# Editing a nanobody against a clostridial HPt domain protein

The nanobody covers a largely helical surface of an HPt domain-containing protein from Clostridia. Acidic side chains line one part of this surface and basic ones another, with leucines nearby.

Target sequence: MLDEEQMEEFRQMSRENLQAKLTELREDYAEMDEQVTFMLRSTGHHIRGVVRKKHERKLKELEELIQTVEKELQIR

Starting nanobody (VHH): QVQLVESGGGLVQAGGSLRLSCAASGRPISRYNIGWFRQAQGKEREFVATISSRGGTTYYTNSVKGRFTISRDDATNTVYLQMNSLKPEDTAIYYCAARLNYLSSPSKRADEYDYWGQGTQVTVSS

Backbone model:
Amino acid sequence: MLDEEQMEEFRQMSRENLQAKLTELREDYAEMDEQVTFMLRSTGHHIRGVVRKKHERKLKELEELIQTVEKELQIR
Amino acid sequence: QVQLVESGGGLVQAGGSLRLSCAASGRPISRYNIGWFRQAQGKEREFVATISSRGGTTYYTNSVKGRFTISRDDATNTVYLQMNSLKPEDTAIYYCAARLNYLSSPSKRADEYDYWGQGTQVTVSS
């Protein structure tokens, strides 16, 4: 979830720290996405809707963070 | 995926102390916010304590404040829960849980944690 405190934190980071953060967020996205794939294989594509929606929300949050860090790096 | 194994549980007299350990493998513990949860017989799992991935933020449920201390040692890939002044109502299975640290604050909600250990039993006799 993005808020003004998170935005300000990114603005205070050096370019090097932002790039490291971006790498970290991309790794987190891959890990969360891998979890969804594993769950789908384990349940024959019948995971509960609450669990699926929770993981979709987490992927969306990560996607928004990644985009925010990418934009911050772009404007520097 | 990160794997979590709890240890340090056991039987202890009221007023005693135990230290629980949560050892992580597969991924550095520094990538995760860590929570301790507990479940007493016949009850829902409840939040006990949480610590941010960098150790700067901790939260405790009210019934354990001043008695329990959560800490982390990223060099040994382990999180601890020091439990002092134990009471019979602390009797439960204690679980360590991890969530990725991409958000700034750790969560008190069990459904936000993606990785769970198998638990360790703590029994406090009166």
């Amino acid at each position: 979830m993005l808020d003004e405190e998170q935005m300000e934190e990114f603005r205070q980071m050096s370019r090097e720290n932002l790039q490291a953060k971006l790498t970290e967020l991309r790794e987190d996205y891959a890990e969360m996405d891998e979890q969804v794939t594993f769950m789908l294989r384990s349940t024959g594509h019948h995971i509960r809707g609450v669990v699926r929606k929770k993981h979709e929300r987490k992927l969306k949050e990560l996607e928004e963070l990644i985009q925010t860090v990418e934009k911050e790096l772009q404007i520097r | 995926q990160v794997q979590l194994v709890e240890s340090g549980g056991g039987l202890v007299q009221a007023g005693g102390s135990l230290r629980l350990s949560c050892a992580a493998s597969g991924r550095p513990i520094s990538r995760y916010n860590i929570g301790w949860f507990r479940q007493a017989q016949g009850k829902e799992r409840e939040f006990v304590a949480t610590i941010s991935s960098r150790g700067g933020t901790t939260y405790y449920t009210n019934s354990v404040k001043g008695r329990f201390t959560i800490s982390r040692d990223d060099a040994t890939n382990t999180v601890y829960l020091q439990m002092n002044s134990l009471k019979p109502e602390d009797t439960a299975i204690y679980y360590c849980a991890a969530r990725l640290n991409y958000l700034s604050s750790p969560s008190k909600r069990a459904d936000e944690y993606d990785y769970w250990g198998q638990g360790t039993q703590v029994t406090v006799s009166s």

All structures and binding effects here are computed estimates that only experiments could confirm. Numbering runs sequentially along each chain, without an antibody scheme. Each round edits the nanobody and compares the result with the incumbent, the best design so far.

## Round 1

Y102L/L103N alters CDR3. Y102 packs against target K58, E61, L62 and L65 and hydrogen-bonds to E61, which L103 only grazes. Predicted affinity falls sharply, and no reliable pose emerges. Leucine lacks tyrosine's ring and hydroxyl, a plausible cause, although L103N may contribute.

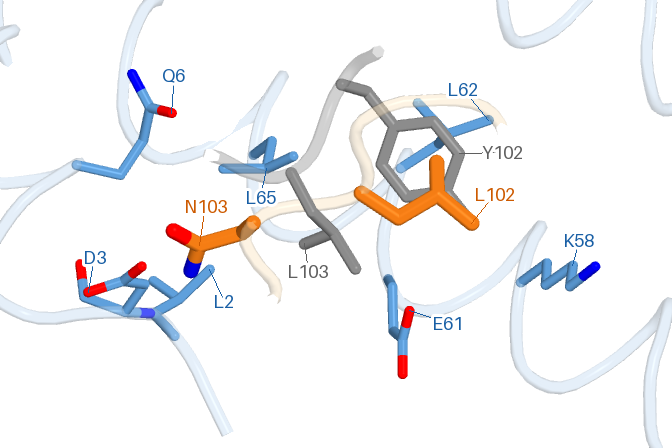
Y102L/L103N near target K58, E61, L62 and L65, with old side chains gray, new ones orange and target residues blue. Each close-up shows one of several predicted models, with close polar atoms joined by dashes; the text follows the consensus of the predictions, so the two can differ.

## Round 2

Y102W/Y115R replaces Y102 along with another CDR3 tyrosine, which hydrogen-bonds to target E31 and rests against Q35. The predicted effect is negative, and the pose is uncertain. Tryptophan is aromatic but bulkier and has no hydroxyl, while arginine may not reproduce the packing of Y115.

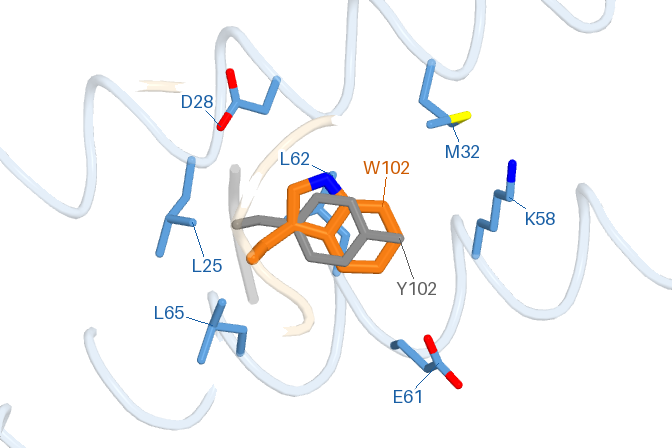
Y102W beside target K58, E61, L62 and L65.

## Round 3

L100F/E112L changes two CDR3 contacts. L100 lies against target D28 and E31, while E112 forms a salt bridge with target R57 and a backbone hydrogen bond to K58. The variant is predicted to bind far more weakly and cannot be placed with confidence. Leucine cannot supply the salt bridge, and phenylalanine may crowd its site.

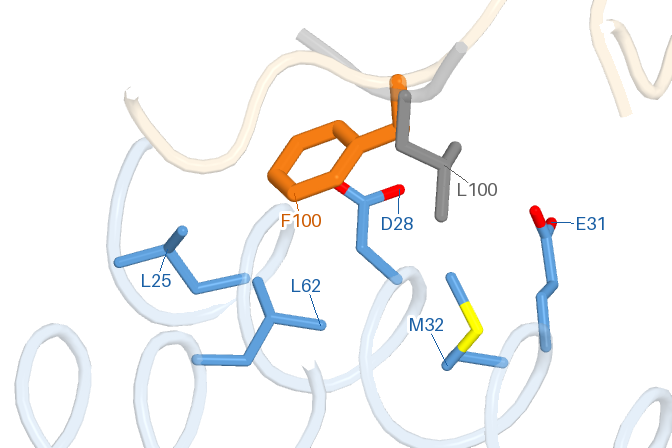
L100F beside target D28, E31 and M32.

## Round 4

R54S/Y102K pairs a CDR2 arginine that just brushes target E24 with the extensively packed Y102. The predicted effect is strongly negative, with no dependable pose. The lysine is the likelier cause, since it puts a charge where a ring met the target's leucines.

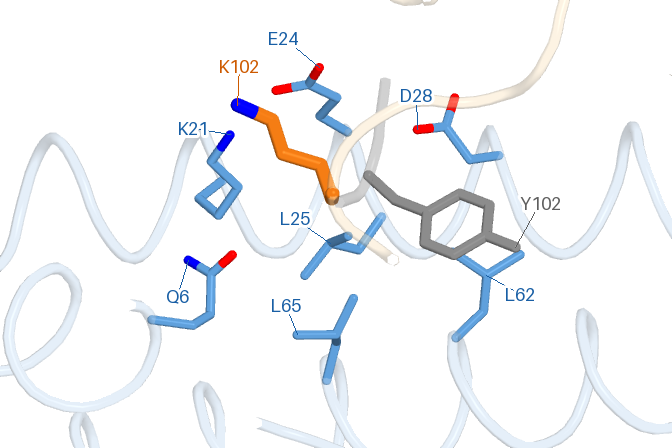
Y102K among target L25, D28, L62 and L65.

## Round 5

N101A/S104N edits two peripheral CDR3 residues: N101 grazes target D28, and S104 grazes target Q6 and E9. Predicted affinity rises, and this variant becomes the incumbent.

Neither new residue holds a steady contact. Elsewhere, nanobody R31 gains packing on target E24 and D114 gains a salt bridge to target K54, although R99 now sits near the like-charged target K58. The benefit may be indirect, through the way the loop settles.

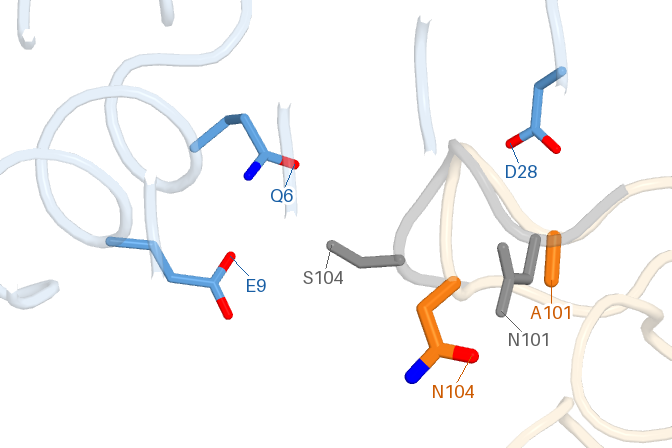
N101A/S104N near target Q6, E9 and D28.

## Round 6

Y32R/L100F replaces a CDR1 tyrosine that hydrogen-bonds to target E31, together with the leucine resting on target D28 and E31. Predicted affinity falls steeply. Without a trustworthy pose the cause is unclear, but a charge that complements E31 apparently does not make up for reshaping both contacts.

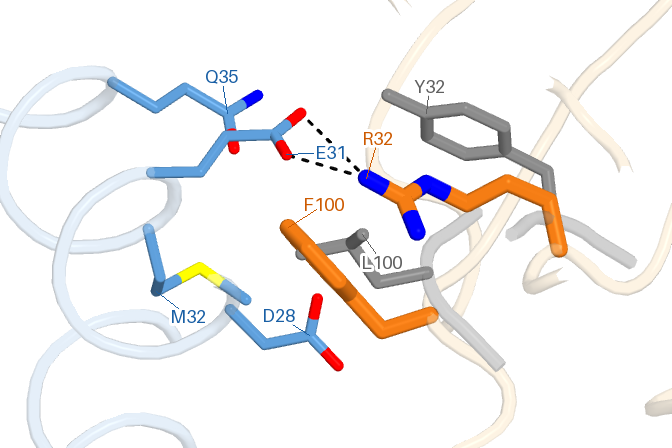
Y32R/L100F near target D28, E31 and Q35.

## Round 7

R99D/D114E acts on CDR3 where it faces the basic patch. R99 lies close to target K58, while D114 packs on target Q35 and forms salt bridges with K54 and K58. The predicted effect is positive, and both edits are carried forward.

D99 now forms a salt bridge with K58. E114 keeps both lysine partners and trades the Q35 packing for a hydrogen bond to target H55. Turning repulsion into attraction at position 99 is a likely reason, though neither edit is tested alone.

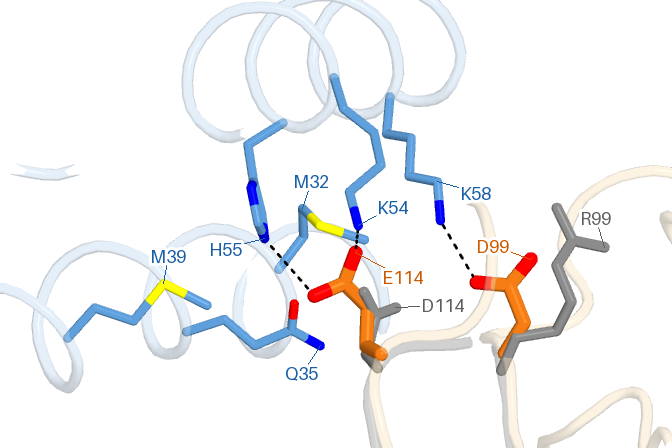
R99D/D114E beside target K54, H55 and K58.

## Round 8

R27K/Y32V alters two CDR1 partners of target E31: R27 makes a salt bridge and Y32 a hydrogen bond. This design is predicted to bind much more weakly, and its placement is unresolved. Lysine preserves charge but not arginine's geometry, and valine's side chain cannot hydrogen-bond.

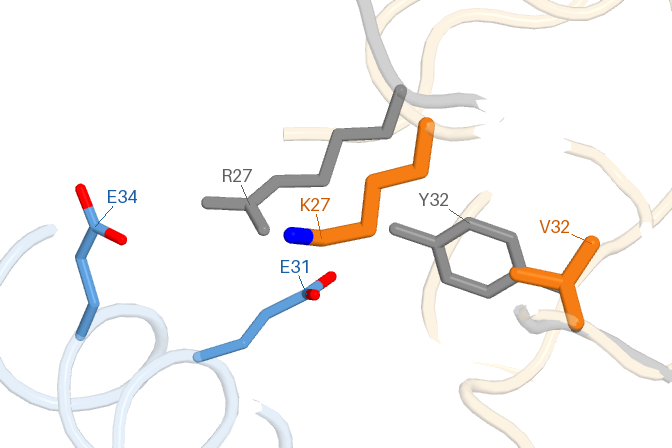
R27K/Y32V, overlaid on the earlier pose, near target E31 and E34.

## Round 9

L100H/E112Q replaces the leucine on target D28 and E31 and a glutamate that now pairs with both target R57 and K58. The predicted effect is strongly negative, leaving no credible pose. Glutamine retains the size but loses the charge, and histidine may fit poorly in leucine's place.

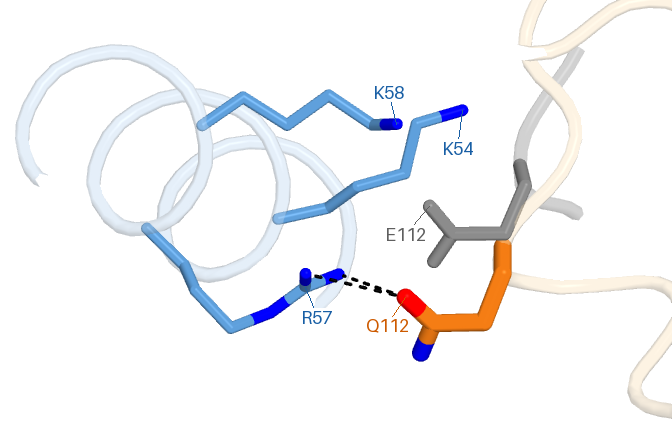
E112Q beside target K54, R57 and K58.

## Round 10

L100F/N104P changes the same leucine along with N104, which has come to rest against target Q6. Predicted affinity falls a long way, and the pose is unreliable. Phenylalanine at position 100 has now fared badly with different partners, suggesting a poor fit, though proline could also distort the loop.

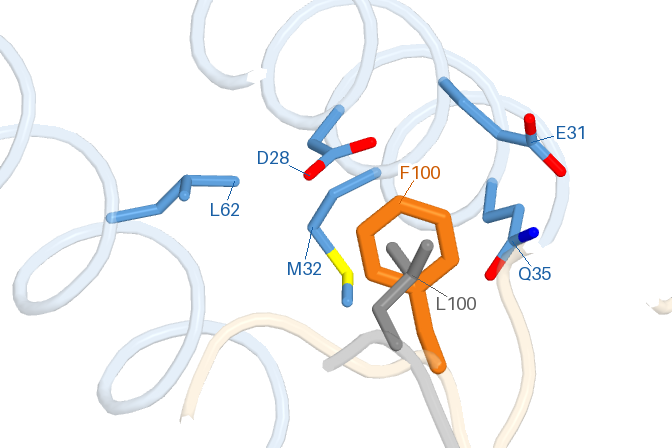
L100F near target D28, E31, M32 and Q35.

## Round 11

L103A/Y113A trims two CDR3 residues. L103 lightly touches target L2, Q6, E61 and L65, and Y113 has no steady target contact. The variant is predicted to bind more weakly.

The pose shifts. A103 packs on target R57 and K58 and makes a backbone hydrogen bond to E61. Other contacts form with target D28 and M32, but D111 and E112 lose their backbone hydrogen bonds, and E112 its salt bridge to R57. The original side chains may help shape the loop.

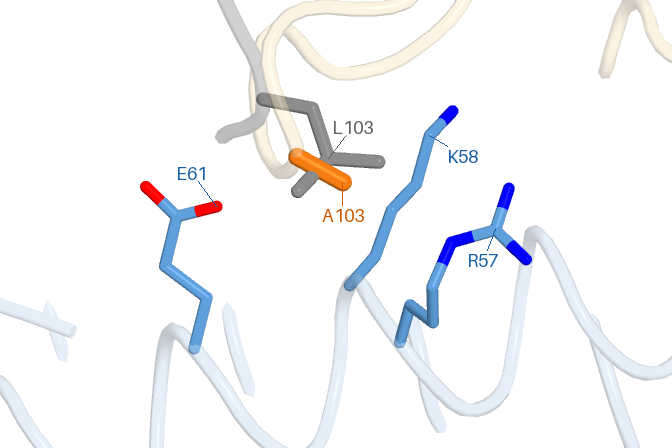
L103A near target R57, K58 and E61, with the old binder overlaid on the new pose.

## Round 12

R31Y/Y32F edits neighbors in CDR1. R31 forms salt bridges with target E27 and D28 and hydrogen-bonds to the backbone of E24, while Y32 hydrogen-bonds to target E31. The predicted effect is large and negative, with no convincing pose. Losing both a positive charge and the Y32 hydroxyl probably loosens the hold on the acidic patch.

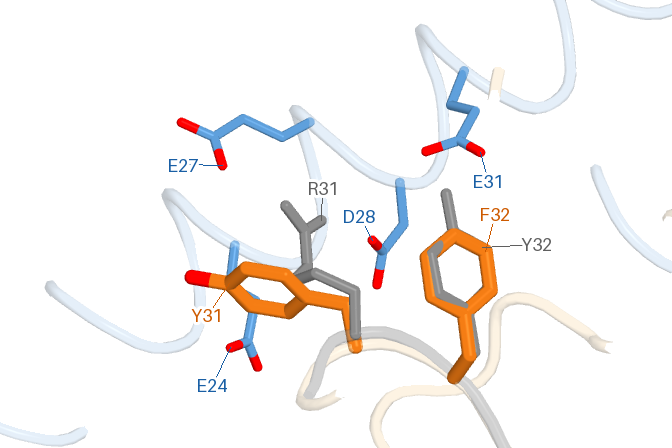
R31Y/Y32F, overlaid on the earlier pose, near target E24, E27, D28 and E31.

## Round 13

Y102V/S105P replaces Y102, which by now also makes a backbone hydrogen bond to target Q6, and a serine without steady contacts. Predicted affinity falls.

V102 packs only on target D28 and L62, and P105 makes no lasting contact. L103 gains target L62 and R27 gains D28, but R31 loses its bonds to target E24 and E27, and D111 its bond to K54. Valine seems too small to stand in for the ring.

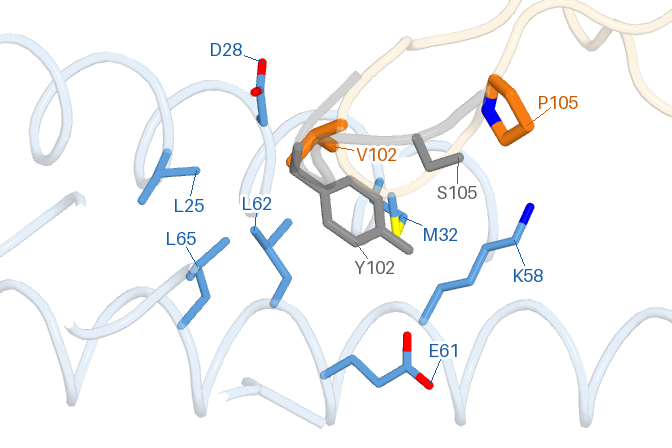
Y102V/S105P near target D28, E61, L62 and L65.

## Round 14

R54I/E114I removes two charges. Nanobody R54 sits near the like-charged target K21, while E114 pairs with target K54 and K58 and hydrogen-bonds to H55. Predicted affinity is essentially unchanged, so the incumbent stays.

I54 has no steady contact, and I114 packs on target M32 and K58. L100 trades target E31 for M32, while R31 and Y115 each lose a hydrogen bond. New packing and relief of repulsion may offset the lost polar contacts.

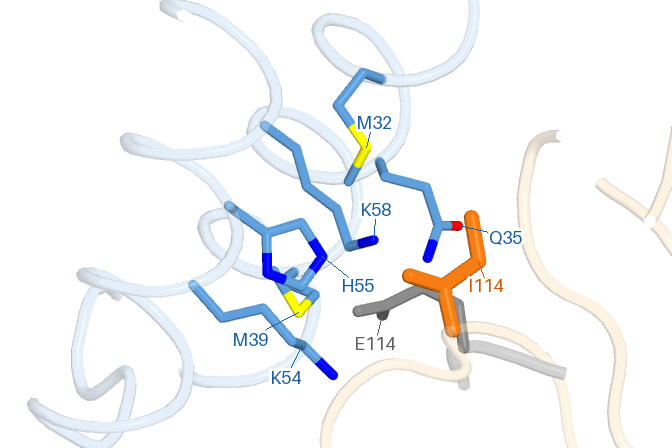
E114I beside target M32, K54, H55 and K58.

## Round 15

Y32R/Y102M replaces the tyrosine bonded to target E31 and the one lying across target K58, E61, L62 and L65. The design is predicted to bind far more weakly and finds no well-defined pose. Methionine is hydrophobic, but probably reproduces neither the flat packing surface nor the hydrogen bond to E61.

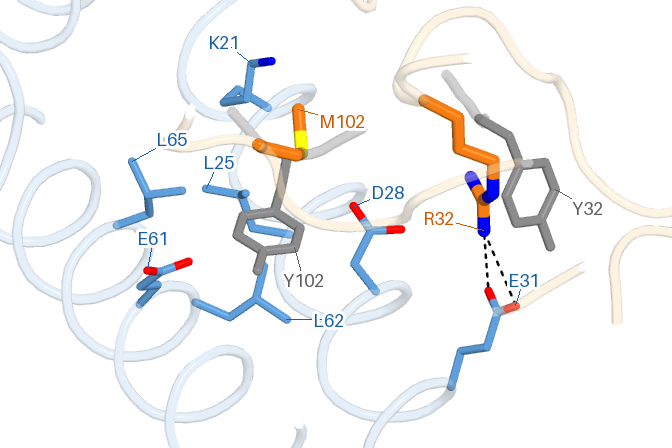
Y32R/Y102M near target E31, E61, L62 and L65.

## Round 16

P106L/E114D changes a CDR3 proline without steady contacts and shortens the glutamate that engages target K54, H55 and K58. The predicted effect is positive, making this the incumbent.

D114 keeps all those partners and regains packing on target Q35, while L106 makes no steady contact. Aspartate may fit more snugly now that D99 is present, or removing proline may relax the loop.

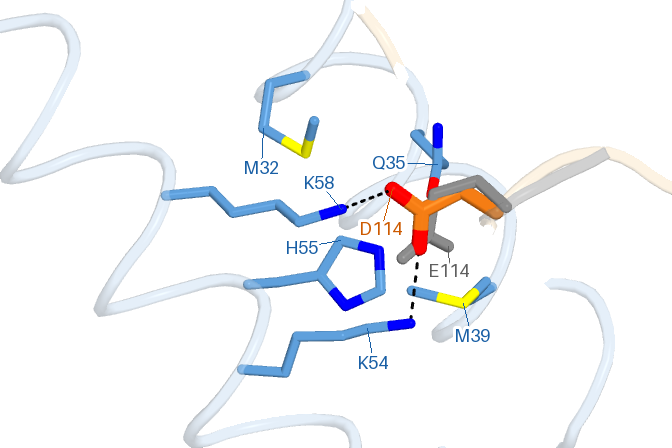
E114D beside target Q35, K54, H55 and K58.

## Round 17

R27L/Y102A removes the arginine paired with target E31 and the ring packed against target K58, E61, L62 and L65. Predicted affinity falls heavily, and no reliable pose remains. Weakening two separate anchors at once is the likely reason.

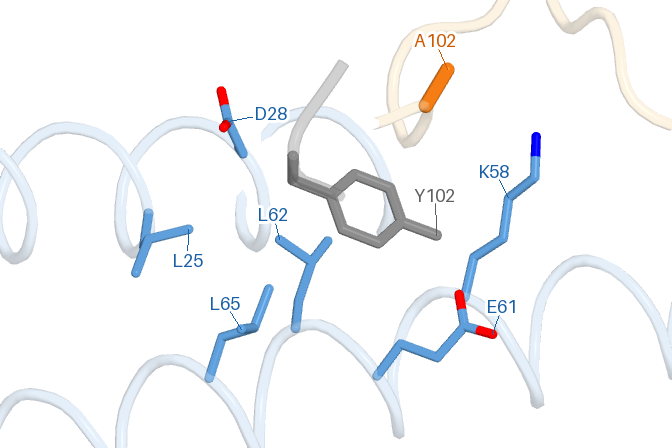
R27L/Y102A, overlaid on the earlier pose, near target K58, E61, L62 and L65.

## Round 18

R31Y/Y32L replaces R31, now salt-bridged to target E24, E27 and D28, and Y32, the hydrogen-bond partner of target E31. The predicted effect is strongly negative, and the placement is uncertain. As in round 12, the acidic patch probably misses both the charge and the hydroxyl.

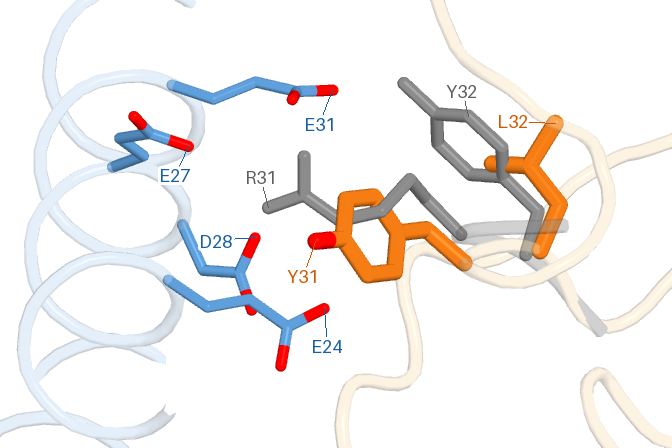
R31Y/Y32L, overlaid on the earlier pose, near target E24, E27, D28 and E31.

## What the predictions favor

The best design comes from round 16 and differs from the start by R99D/N101A/S104N/P106L. It is predicted to bind far more tightly than the starting nanobody, with moderate confidence in the modelled interface.

Final nanobody: QVQLVESGGGLVQAGGSLRLSCAASGRPISRYNIGWFRQAQGKEREFVATISSRGGTTYYTNSVKGRFTISRDDATNTVYLQMNSLKPEDTAIYYCAADLAYLNSLSKRADEYDYWGQGTQVTVSS

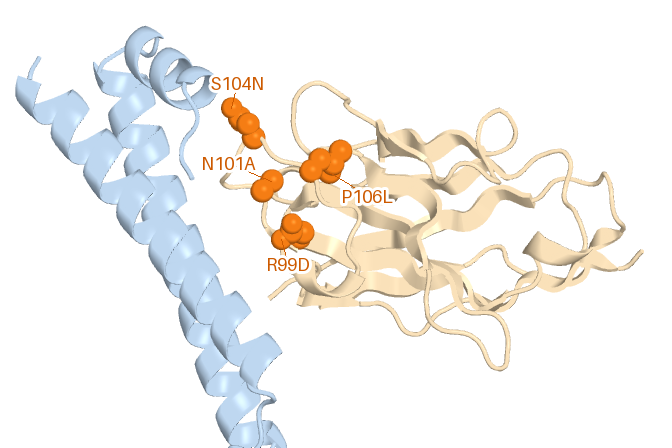
The final complex, with the target pale blue, the nanobody pale orange and side chains that differ from the start as orange spheres.

The predictions favor matching each charged patch. Target E24, E27, D28 and E31 suit arginines at nanobody positions 27 and 31, with Y32 and Y115 hydrogen-bonding to E31. Target K54, R57 and K58 suit acidic residues at positions 99, 112 and 114, although isoleucine at 114 is tolerated alongside R54I.

For packing, the predictions favor leucine at position 100 and tyrosine at 102, whose ring meets target L62 and L65 while it hydrogen-bonds to E61. Every variant that replaces Y32, L100 or Y102 fares worse, though always with a second edit present. The changes to avoid are replacing these anchors, stripping charge from R31 or E112, and placing a positive charge beside target K58. Gains come instead with complementary charge and with edits at the margins of CDR3 that leave its main contacts intact.